# Tuning a nanobody against a fungal Aip3p/Bud6 domain

The target is an Aip3p/Bud6 N-terminal domain-containing protein from Agaricales, and this sequence may be just one domain of it: MFVYTQRVPGDVPTAVHALLLSTKQLQESLRLWSINQATETQVSDVYVQIGTQFNTTIHAFAYHKIDLSDIHSIPTDLRTVLEQCLAEDPSPQALALYMPEVRRVLYKLLKGLQAKQDAWKAVGGIRPMMPSESR

The starting binder is a nanobody of 119 residues: QWQLVESGGGLVQAGGSLRLSCTASGFTISGFAMGWYRQTAGNEREWVAFIFSSGSTVYADSVKGRFTISRDNAKNTVYLQMNSLKPEDTAVYYCAAFGFVGGVKQNYWGQGTPVTVSS

Predicted starting complex, target first:
Amino acid sequence: MFVYTQRVPGDVPTAVHALLLSTKQLQESLRLWSINQATETQVSDVYVQIGTQFNTTIHAFAYHKIDLSDIHSIPTDLRTVLEQCLAEDPSPQALALYMPEVRRVLYKLLKGLQAKQDAWKAVGGIRPMMPSESR
Amino acid sequence: QWQLVESGGGLVQAGGSLRLSCTASGFTISGFAMGWYRQTAGNEREWVAFIFSSGSTVYADSVKGRFTISRDNAKNTVYLQMNSLKPEDTAVYYCAAFGFVGGVKQNYWGQGTPVTVSS
Repeated sequence: MFVYTQRVPGDVPTAVHALLLSTKQLQESLRLWSINQATETQVSDVYVQIGTQFNTTIHAFAYHKIDLSDIHSIPTDLRTVLEQCLAEDPSPQALALYMPEVRRVLYKLLKGLQAKQDAWKAVGGIRPMMPSESR
Repeated sequence: QWQLVESGGGLVQAGGSLRLSCTASGFTISGFAMGWYRQTAGNEREWVAFIFSSGSTVYADSVKGRFTISRDNAKNTVYLQMNSLKPEDTAVYYCAAFGFVGGVKQNYWGQGTPVTVSS
């Protein structure tokens, strides 16, 4: 029997790691795009993956009653700057112009996640029992 | 149906100032990166100043400290304040907008406004 595998609810370290890894993948896909070795669609697919990982991260923190409302705009901010970049013809010059702005958005994400992980550690910093696991 | 219209170009003496305006119609600039480019005869267009939808700005080294780009999303307009102008700033100045509308890539350019700086 093939069993659906899923992270344990409230697994903050795993969710944050996966999200940050996907942001590194985005930056590499933009670099490849700038030298015509990746398409706009390939960059867009990595952005969609970031959106998925961001939602997983929201749910992981929400399990611990830590909300991400202060950084909830990050996926939208990122989409907007990517659309500005990808509207240009691919070139190293376009990458040099837009990558600092992409990194500025990603830095806001990193700083926000660090603050939320600190809050998570302050409430015991341990993967909680799932509600169904308690009596 | 979209349009970018530059204005404010003209003849100015070295050391003088000009303010260029670029007003968009048929789309809103709020989600777009807006830029000013310039071109001299026989050369390719070169990037001068850029303002992202976030409000962040970037300048070419040749104009840093002299030129200021700004945007007024409510007026659908981007500006280039050019101070301490030099003869080397003589060019046709173009406004450009880069973004997506309804998931479709848009790369909009104005027709240009000539700037002549005399010594």

Residues are numbered sequentially along each chain, not by an antibody scheme. The site is mostly helical. On the target, Leu86, Ala87, Leu97 and Tyr98 offer nonpolar surface among Gln84, Arg104 and several glutamates. The nanobody meets them with its three binding loops, CDR1, CDR2 and CDR3, and with Trp47 from its framework.

Every verdict on binding here comes from a computed prediction, as does every structure; nothing is measured. Each trial alters the best variant so far, called the working design, and is judged against it.

## Trial 1: Asn107→His

The binder's Asn107, in CDR3, just grazes the target's Ala87 and Glu88. Does Asn107→His hurt binding? Yes, the prediction is far worse, and no reliable bound arrangement emerges. Such light contacts do not explain so large a loss.

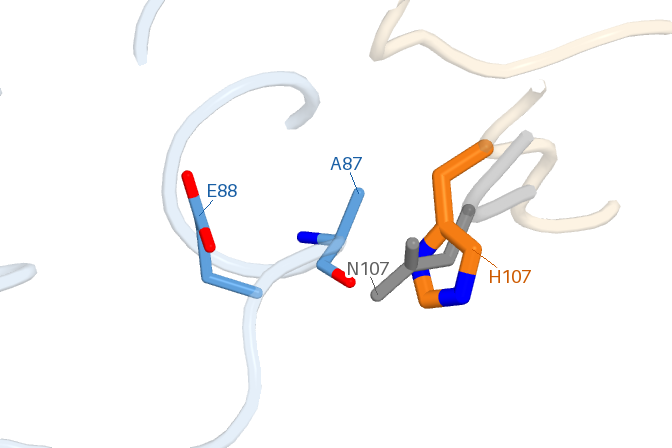
Asn107→His beside the target's Ala87 and Glu88, with the old side chain gray, the new one orange and target residues blue. Only one of the repeated predictions is pictured each time, with dashes for its possible hydrogen bonds; the discussion ignores those that don't recur across predictions.

## Trial 2: Phe52→Glu

Phe52, in CDR2, rests against the target's Tyr98 and Glu101. What should we expect of Phe52→Glu? Binding is likely to be severely impaired, and the complex cannot be modelled with confidence. The substitution removes an aromatic ring and brings a negative charge toward Glu101, so lost packing and repulsion may both contribute.

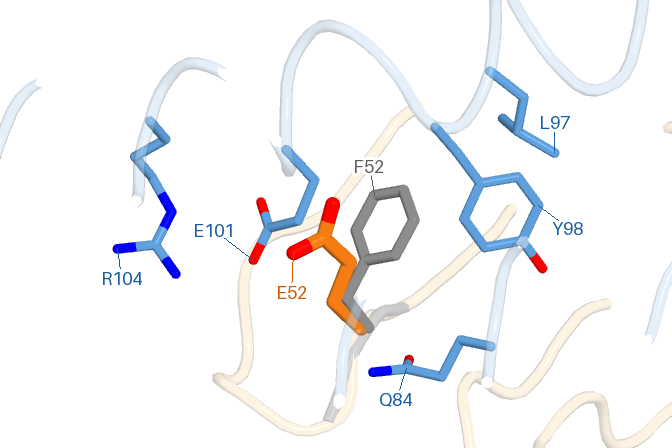
Phe52→Glu laid onto the earlier design's pose, with the target's Gln84, Leu97, Tyr98, Glu101 and Arg104.

## Trial 3: Phe98→His + Asn107→Leu

In CDR3, Phe98 lies against the target's Ala87 and Glu88, which Asn107 only brushes. Does Phe98→His + Asn107→Leu give the target a stronger partner? No, the prediction is a far weaker one, with no dependable placement. A smaller, more polar ring may pack poorly at position 98, but the effects of the two substitutions cannot be separated.

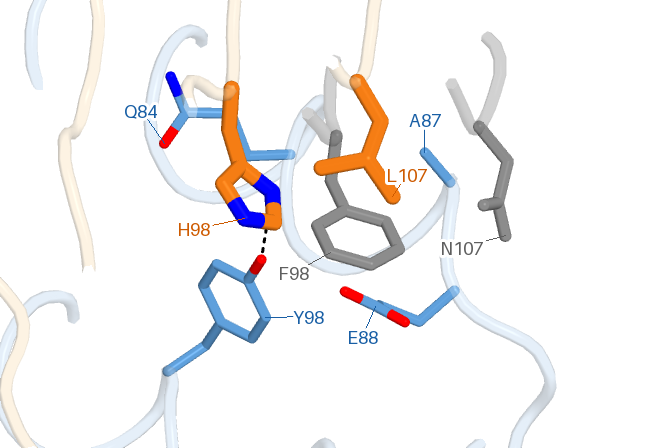
Phe98→His + Asn107→Leu near the target's Gln84, Ala87, Glu88 and Tyr98.

## Trial 4: Ser54→Asn

Ser54, in CDR2, hydrogen-bonds to the target's Glu101 and Arg104. Does binding survive Ser54→Asn intact? No, it is predicted to weaken sharply, and the binder's position becomes uncertain. Asparagine can also form hydrogen bonds, but its amide may not reproduce the geometry of serine's hydroxyl.

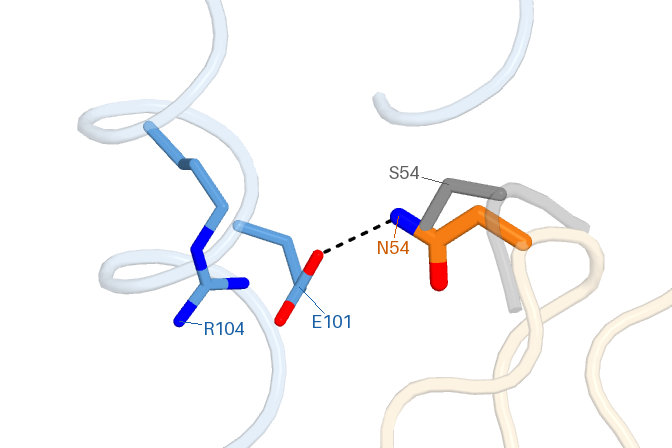
Ser54→Asn with the target's Glu101 and Arg104.

## Trial 5: Val101→Thr

The binder's Val101, in CDR3, has no lasting contact with the target. Is Val101→Thr deleterious? No, it is predicted to be advantageous, and it enters the working design.

Threonine makes no consistent contact either, and the binder's Lys105 loses a hydrogen bond to the backbone of the target's Glu88. The contacts do not account for the gain, though a polar side chain of similar shape might suit the loop better.

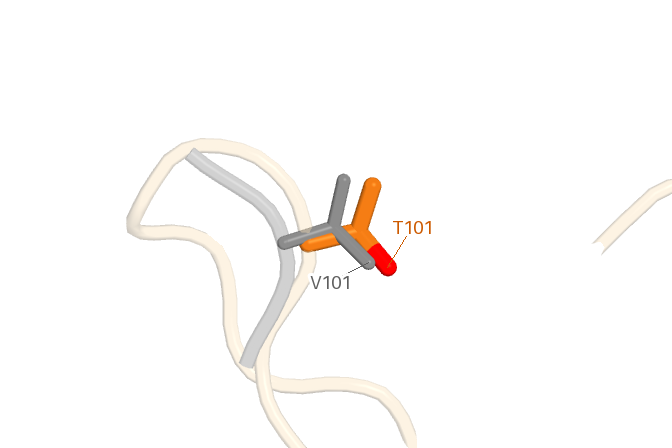
Val101→Thr, with no target residue near enough to draw.

## Trial 6: Ser54→Lys

In the new working design, the binder's Ser54 hydrogen-bonds to the target's Glu101. Does Ser54→Lys hurt binding? Yes, predicted binding falls, so serine stays. Lysine forms a salt bridge with the target's Asp77 instead. That charge pair, at the end of a long, flexible side chain, apparently fails to make up for serine's bond.

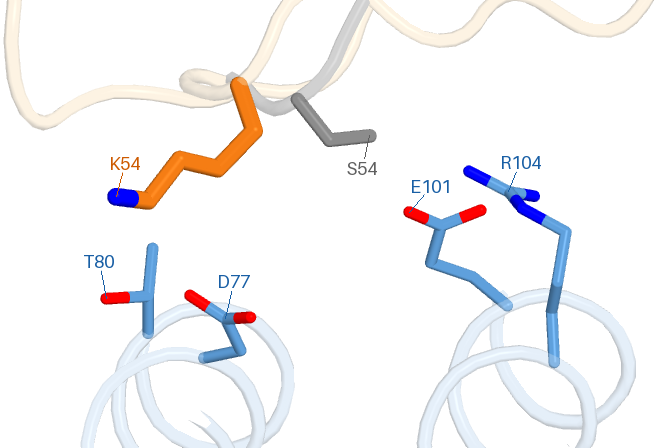
Ser54→Lys among the target's Asp77, Thr80, Glu101 and Arg104.

## Trial 7: Ser54→Asp

How is binding expected to fare with Ser54→Asp, which replaces the same hydroxyl bonded to the target's Glu101? It is likely much impaired, and no trustworthy complex results. Aspartate normally cannot donate a hydrogen bond from its side chain, and its negative charge probably repels the glutamate.

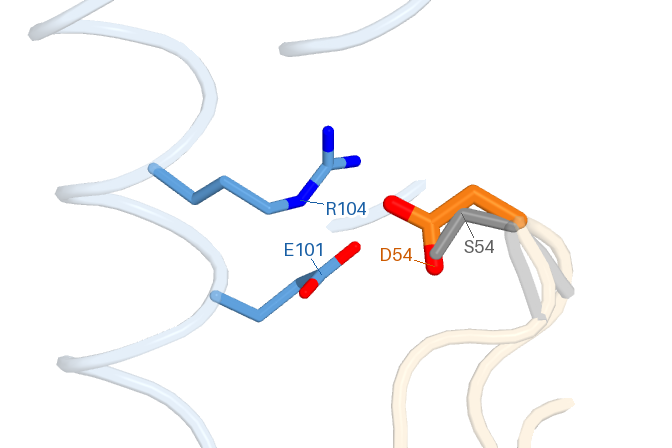
Ser54→Asp laid onto the earlier design's pose, beside the target's Glu101 and Arg104.

## Trial 8: Gly99→Tyr

Gly99, in CDR3, makes glancing contact with the target's Glu83, Gln84 and Ala87. Does Gly99→Tyr make a stronger partner? No, the computed result is a much weaker one that cannot be placed reliably. There may be no room for a ring here, or the loop may need glycine's backbone freedom.

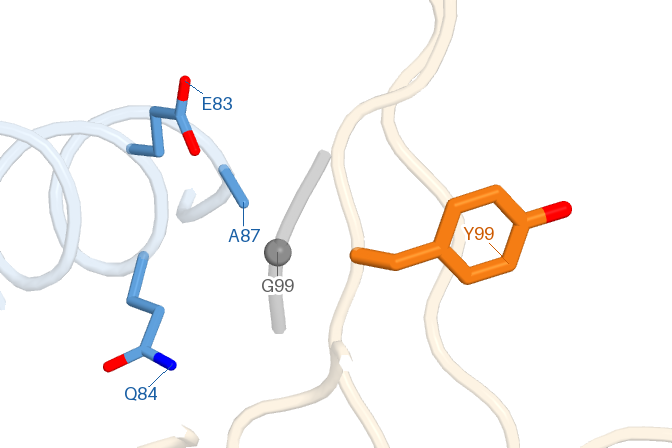
Gly99→Tyr with the target's Glu83, Gln84 and Ala87.

## Trial 9: Thr57→Ile

Thr57 belongs to CDR2 but does not consistently touch the target. Does binding survive Thr57→Ile intact? Yes, the prediction is about the same. Isoleucine finds no steady partner either, which probably explains the tolerance. The working design keeps threonine.

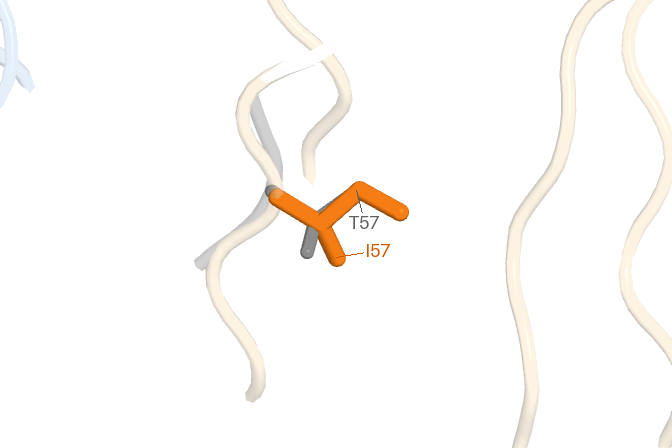
Thr57→Ile, with no target residue close enough to show.

## Trial 10: Ser53→Leu

Ser53, in CDR2, hydrogen-bonds to the target's Gln84 through both backbone and side chain. Is Ser53→Leu deleterious? Yes, severely so in the prediction, which offers no convincing bound structure. Leucine lacks the hydroxyl, and its bulk could disrupt the backbone bond too.

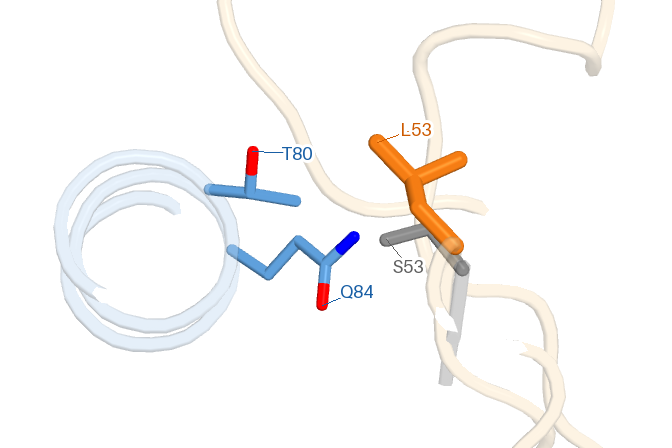
Ser53→Leu beside the target's Thr80 and Gln84.

## Trial 11: Phe50→Lys

Phe50, in CDR2, presses against the target's Leu97 and Tyr98. Does Phe50→Lys hurt binding? No, it is predicted to help, and Lys50 joins Thr101 in the working design.

Lysine gives up Leu97 but still lies against Tyr98, and it adds a salt bridge to the target's Glu88. Its hydrocarbon stem seems to preserve enough packing while its charged tip complements the acidic surface.

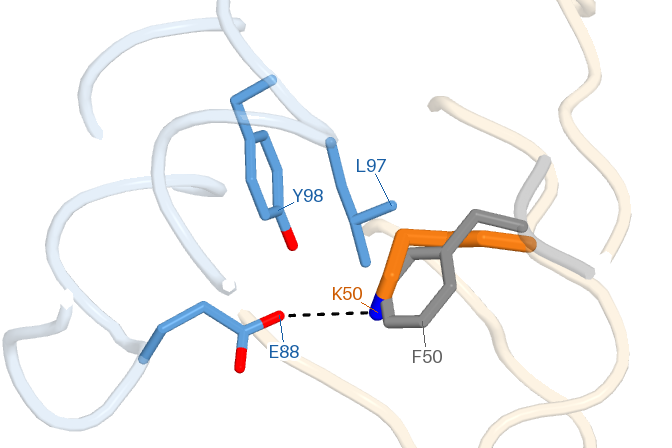
Phe50→Lys with the target's Glu88, Leu97 and Tyr98.

## Trial 12: Ser54→Tyr + Asn107→Tyr

The binder's Ser54 bonds to the target's Glu101, while its Asn107 skims the target's Ala87. What is the expected outcome of Ser54→Tyr + Asn107→Tyr? Binding is likely impaired, and neither substitution is kept.

Tyr54 trades the hydrogen bond for packing against the target's Val81 and Glu101. Tyr107 rests on the target's Ala87 and hydrogen-bonds to its backbone and to Asp89. Elsewhere the binder gains contacts through Phe52, Phe100 and Lys105, but its Ala33 and Lys50 lose the target's Tyr98, and Phe52 loses Glu101. Those losses may outweigh the additions, though neither tyrosine can be blamed individually.

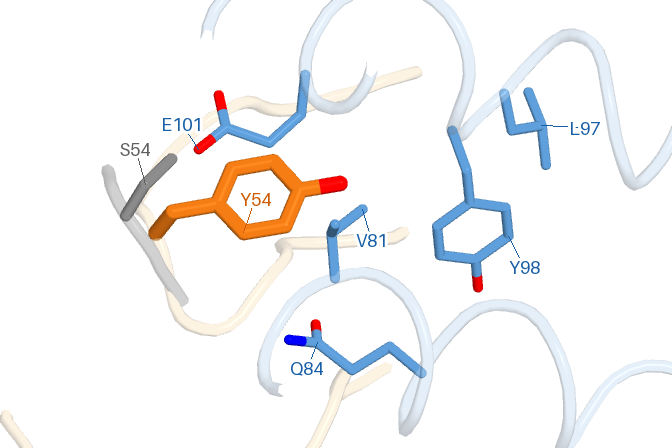
Ser54→Tyr among the target's Val81, Gln84, Leu97, Tyr98 and Glu101.

## Trial 13: Ser56→Asp + Thr57→Ile

In CDR2, Ser56 hydrogen-bonds to the target's Glu101, and Thr57 has no regular contact. Does Ser56→Asp + Thr57→Ile give the target a stronger partner? Yes, a stronger one is predicted, and both substitutions are carried forward.

Asp56 forms a salt bridge with the target's Arg104, although it also sits against the like-charged Glu101. Ile57 stays unengaged, and the binder's Phe52 gains contact with the target's Leu97. Since Thr57→Ile alone is neutral in an earlier working design, aspartate is the likelier contributor, its salt bridge perhaps outweighing the repulsion.

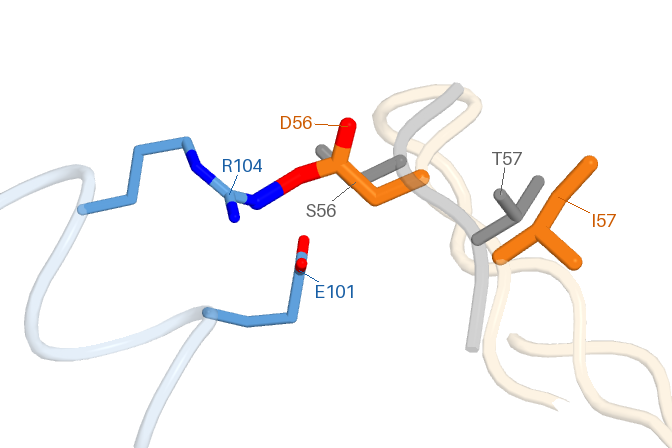
Ser56→Asp + Thr57→Ile with the target's Glu101 and Arg104.

## Trial 14: Phe100→Val

Phe100, in CDR3, covers the target's Glu83, Leu86 and Ala87. Does binding come through Phe100→Val intact? No, it is predicted to weaken, so phenylalanine stays. Valine reaches only Glu83. The binder's Lys105 picks up packing and a hydrogen bond at the target's Leu86, but this apparently cannot replace the ring's broad coverage.

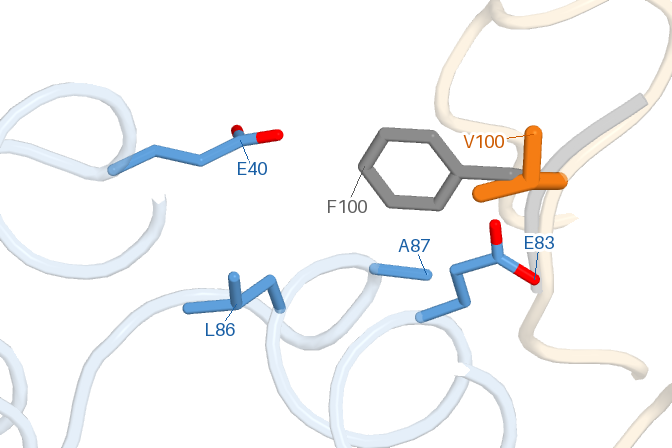
Phe100→Val near the target's Glu40, Glu83, Leu86 and Ala87.

## Trial 15: Phe52→His

The binder's Phe52 now nestles against the target's Leu97, Tyr98 and Glu101. Is Phe52→His deleterious? Yes, predicted binding is far worse.

The binder shifts, with His52 hydrogen-bonding to the target's Glu88 and touching Glu88 and Leu97. Some new contacts form elsewhere, but the binder's Ala33 loses its hold on the target's Gln84 and Tyr98. Together with Phe52→Glu, this suggests that a nonpolar ring here helps seat the whole interface.

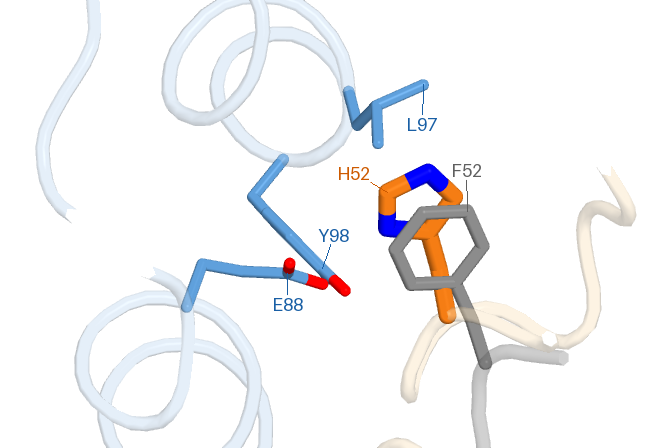
Phe52→His with the old binder laid onto the new pose, beside the target's Glu88, Leu97 and Tyr98.

## Trial 16: Phe32→Ile

Phe32, in CDR1, only lightly touches the target's Gln84. Does Phe32→Ile hurt binding? Yes, the predicted loss is large, leaving the bound arrangement unresolved. The faint contact does not explain this. The ring might support the loop and its neighbour Ala33, whose backbone bonds to Gln84.

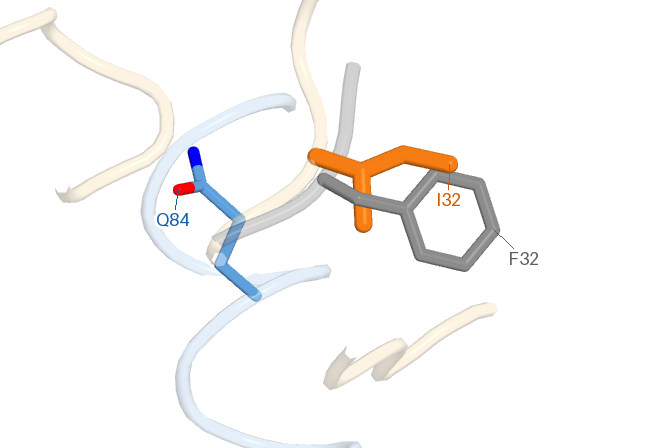
Phe32→Ile laid onto the earlier design's pose, with the target's Gln84.

## What this target wants from a binder

The best design overall carries Phe50→Lys + Ser56→Asp + Thr57→Ile + Val101→Thr. Its predicted binding is far better than the starting design's, and its interface is modelled with confidence.

Its sequence is: QWQLVESGGGLVQAGGSLRLSCTASGFTISGFAMGWYRQTAGNEREWVAKIFSSGDIVYADSVKGRFTISRDNAKNTVYLQMNSLKPEDTAVYYCAAFGFTGGVKQNYWGQGTPVTVSS

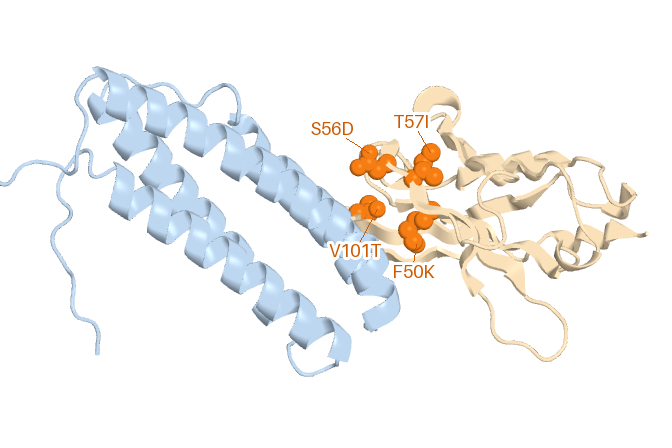
The whole final complex, with the target pale blue, the binder pale orange and the side chains that differ from the start as orange spheres.

The predictions favor nonpolar rings at binder positions 52 and 100, the first against the target's Leu97, Tyr98 and Glu101, the second across Glu83, Leu86 and Ala87. The binder's Trp47 and Phe98 add packing, though neither is tested alone. They also favor serine at binder positions 53 and 54, bonding to the target's Gln84 and Glu101 respectively, with the backbone of the binder's Ala33 also holding Gln84.

Charge appears to pay only in particular places. The binder's Lys50 pairs with the target's Glu88, Asp56 with Arg104, and the unchanged Lys105 with Glu40, yet neither lysine nor aspartate suits position 54. Away from direct contact, threonine is preferred to valine at binder position 101, and position 57 accepts threonine or isoleucine.

The predictions argue against enlarging the binder's Ser53, Ser54 or Gly99, making Phe52 polar, or shrinking Phe100. They also counsel care with Phe32 and Asn107, where even a residue that hardly meets the target can be costly to replace.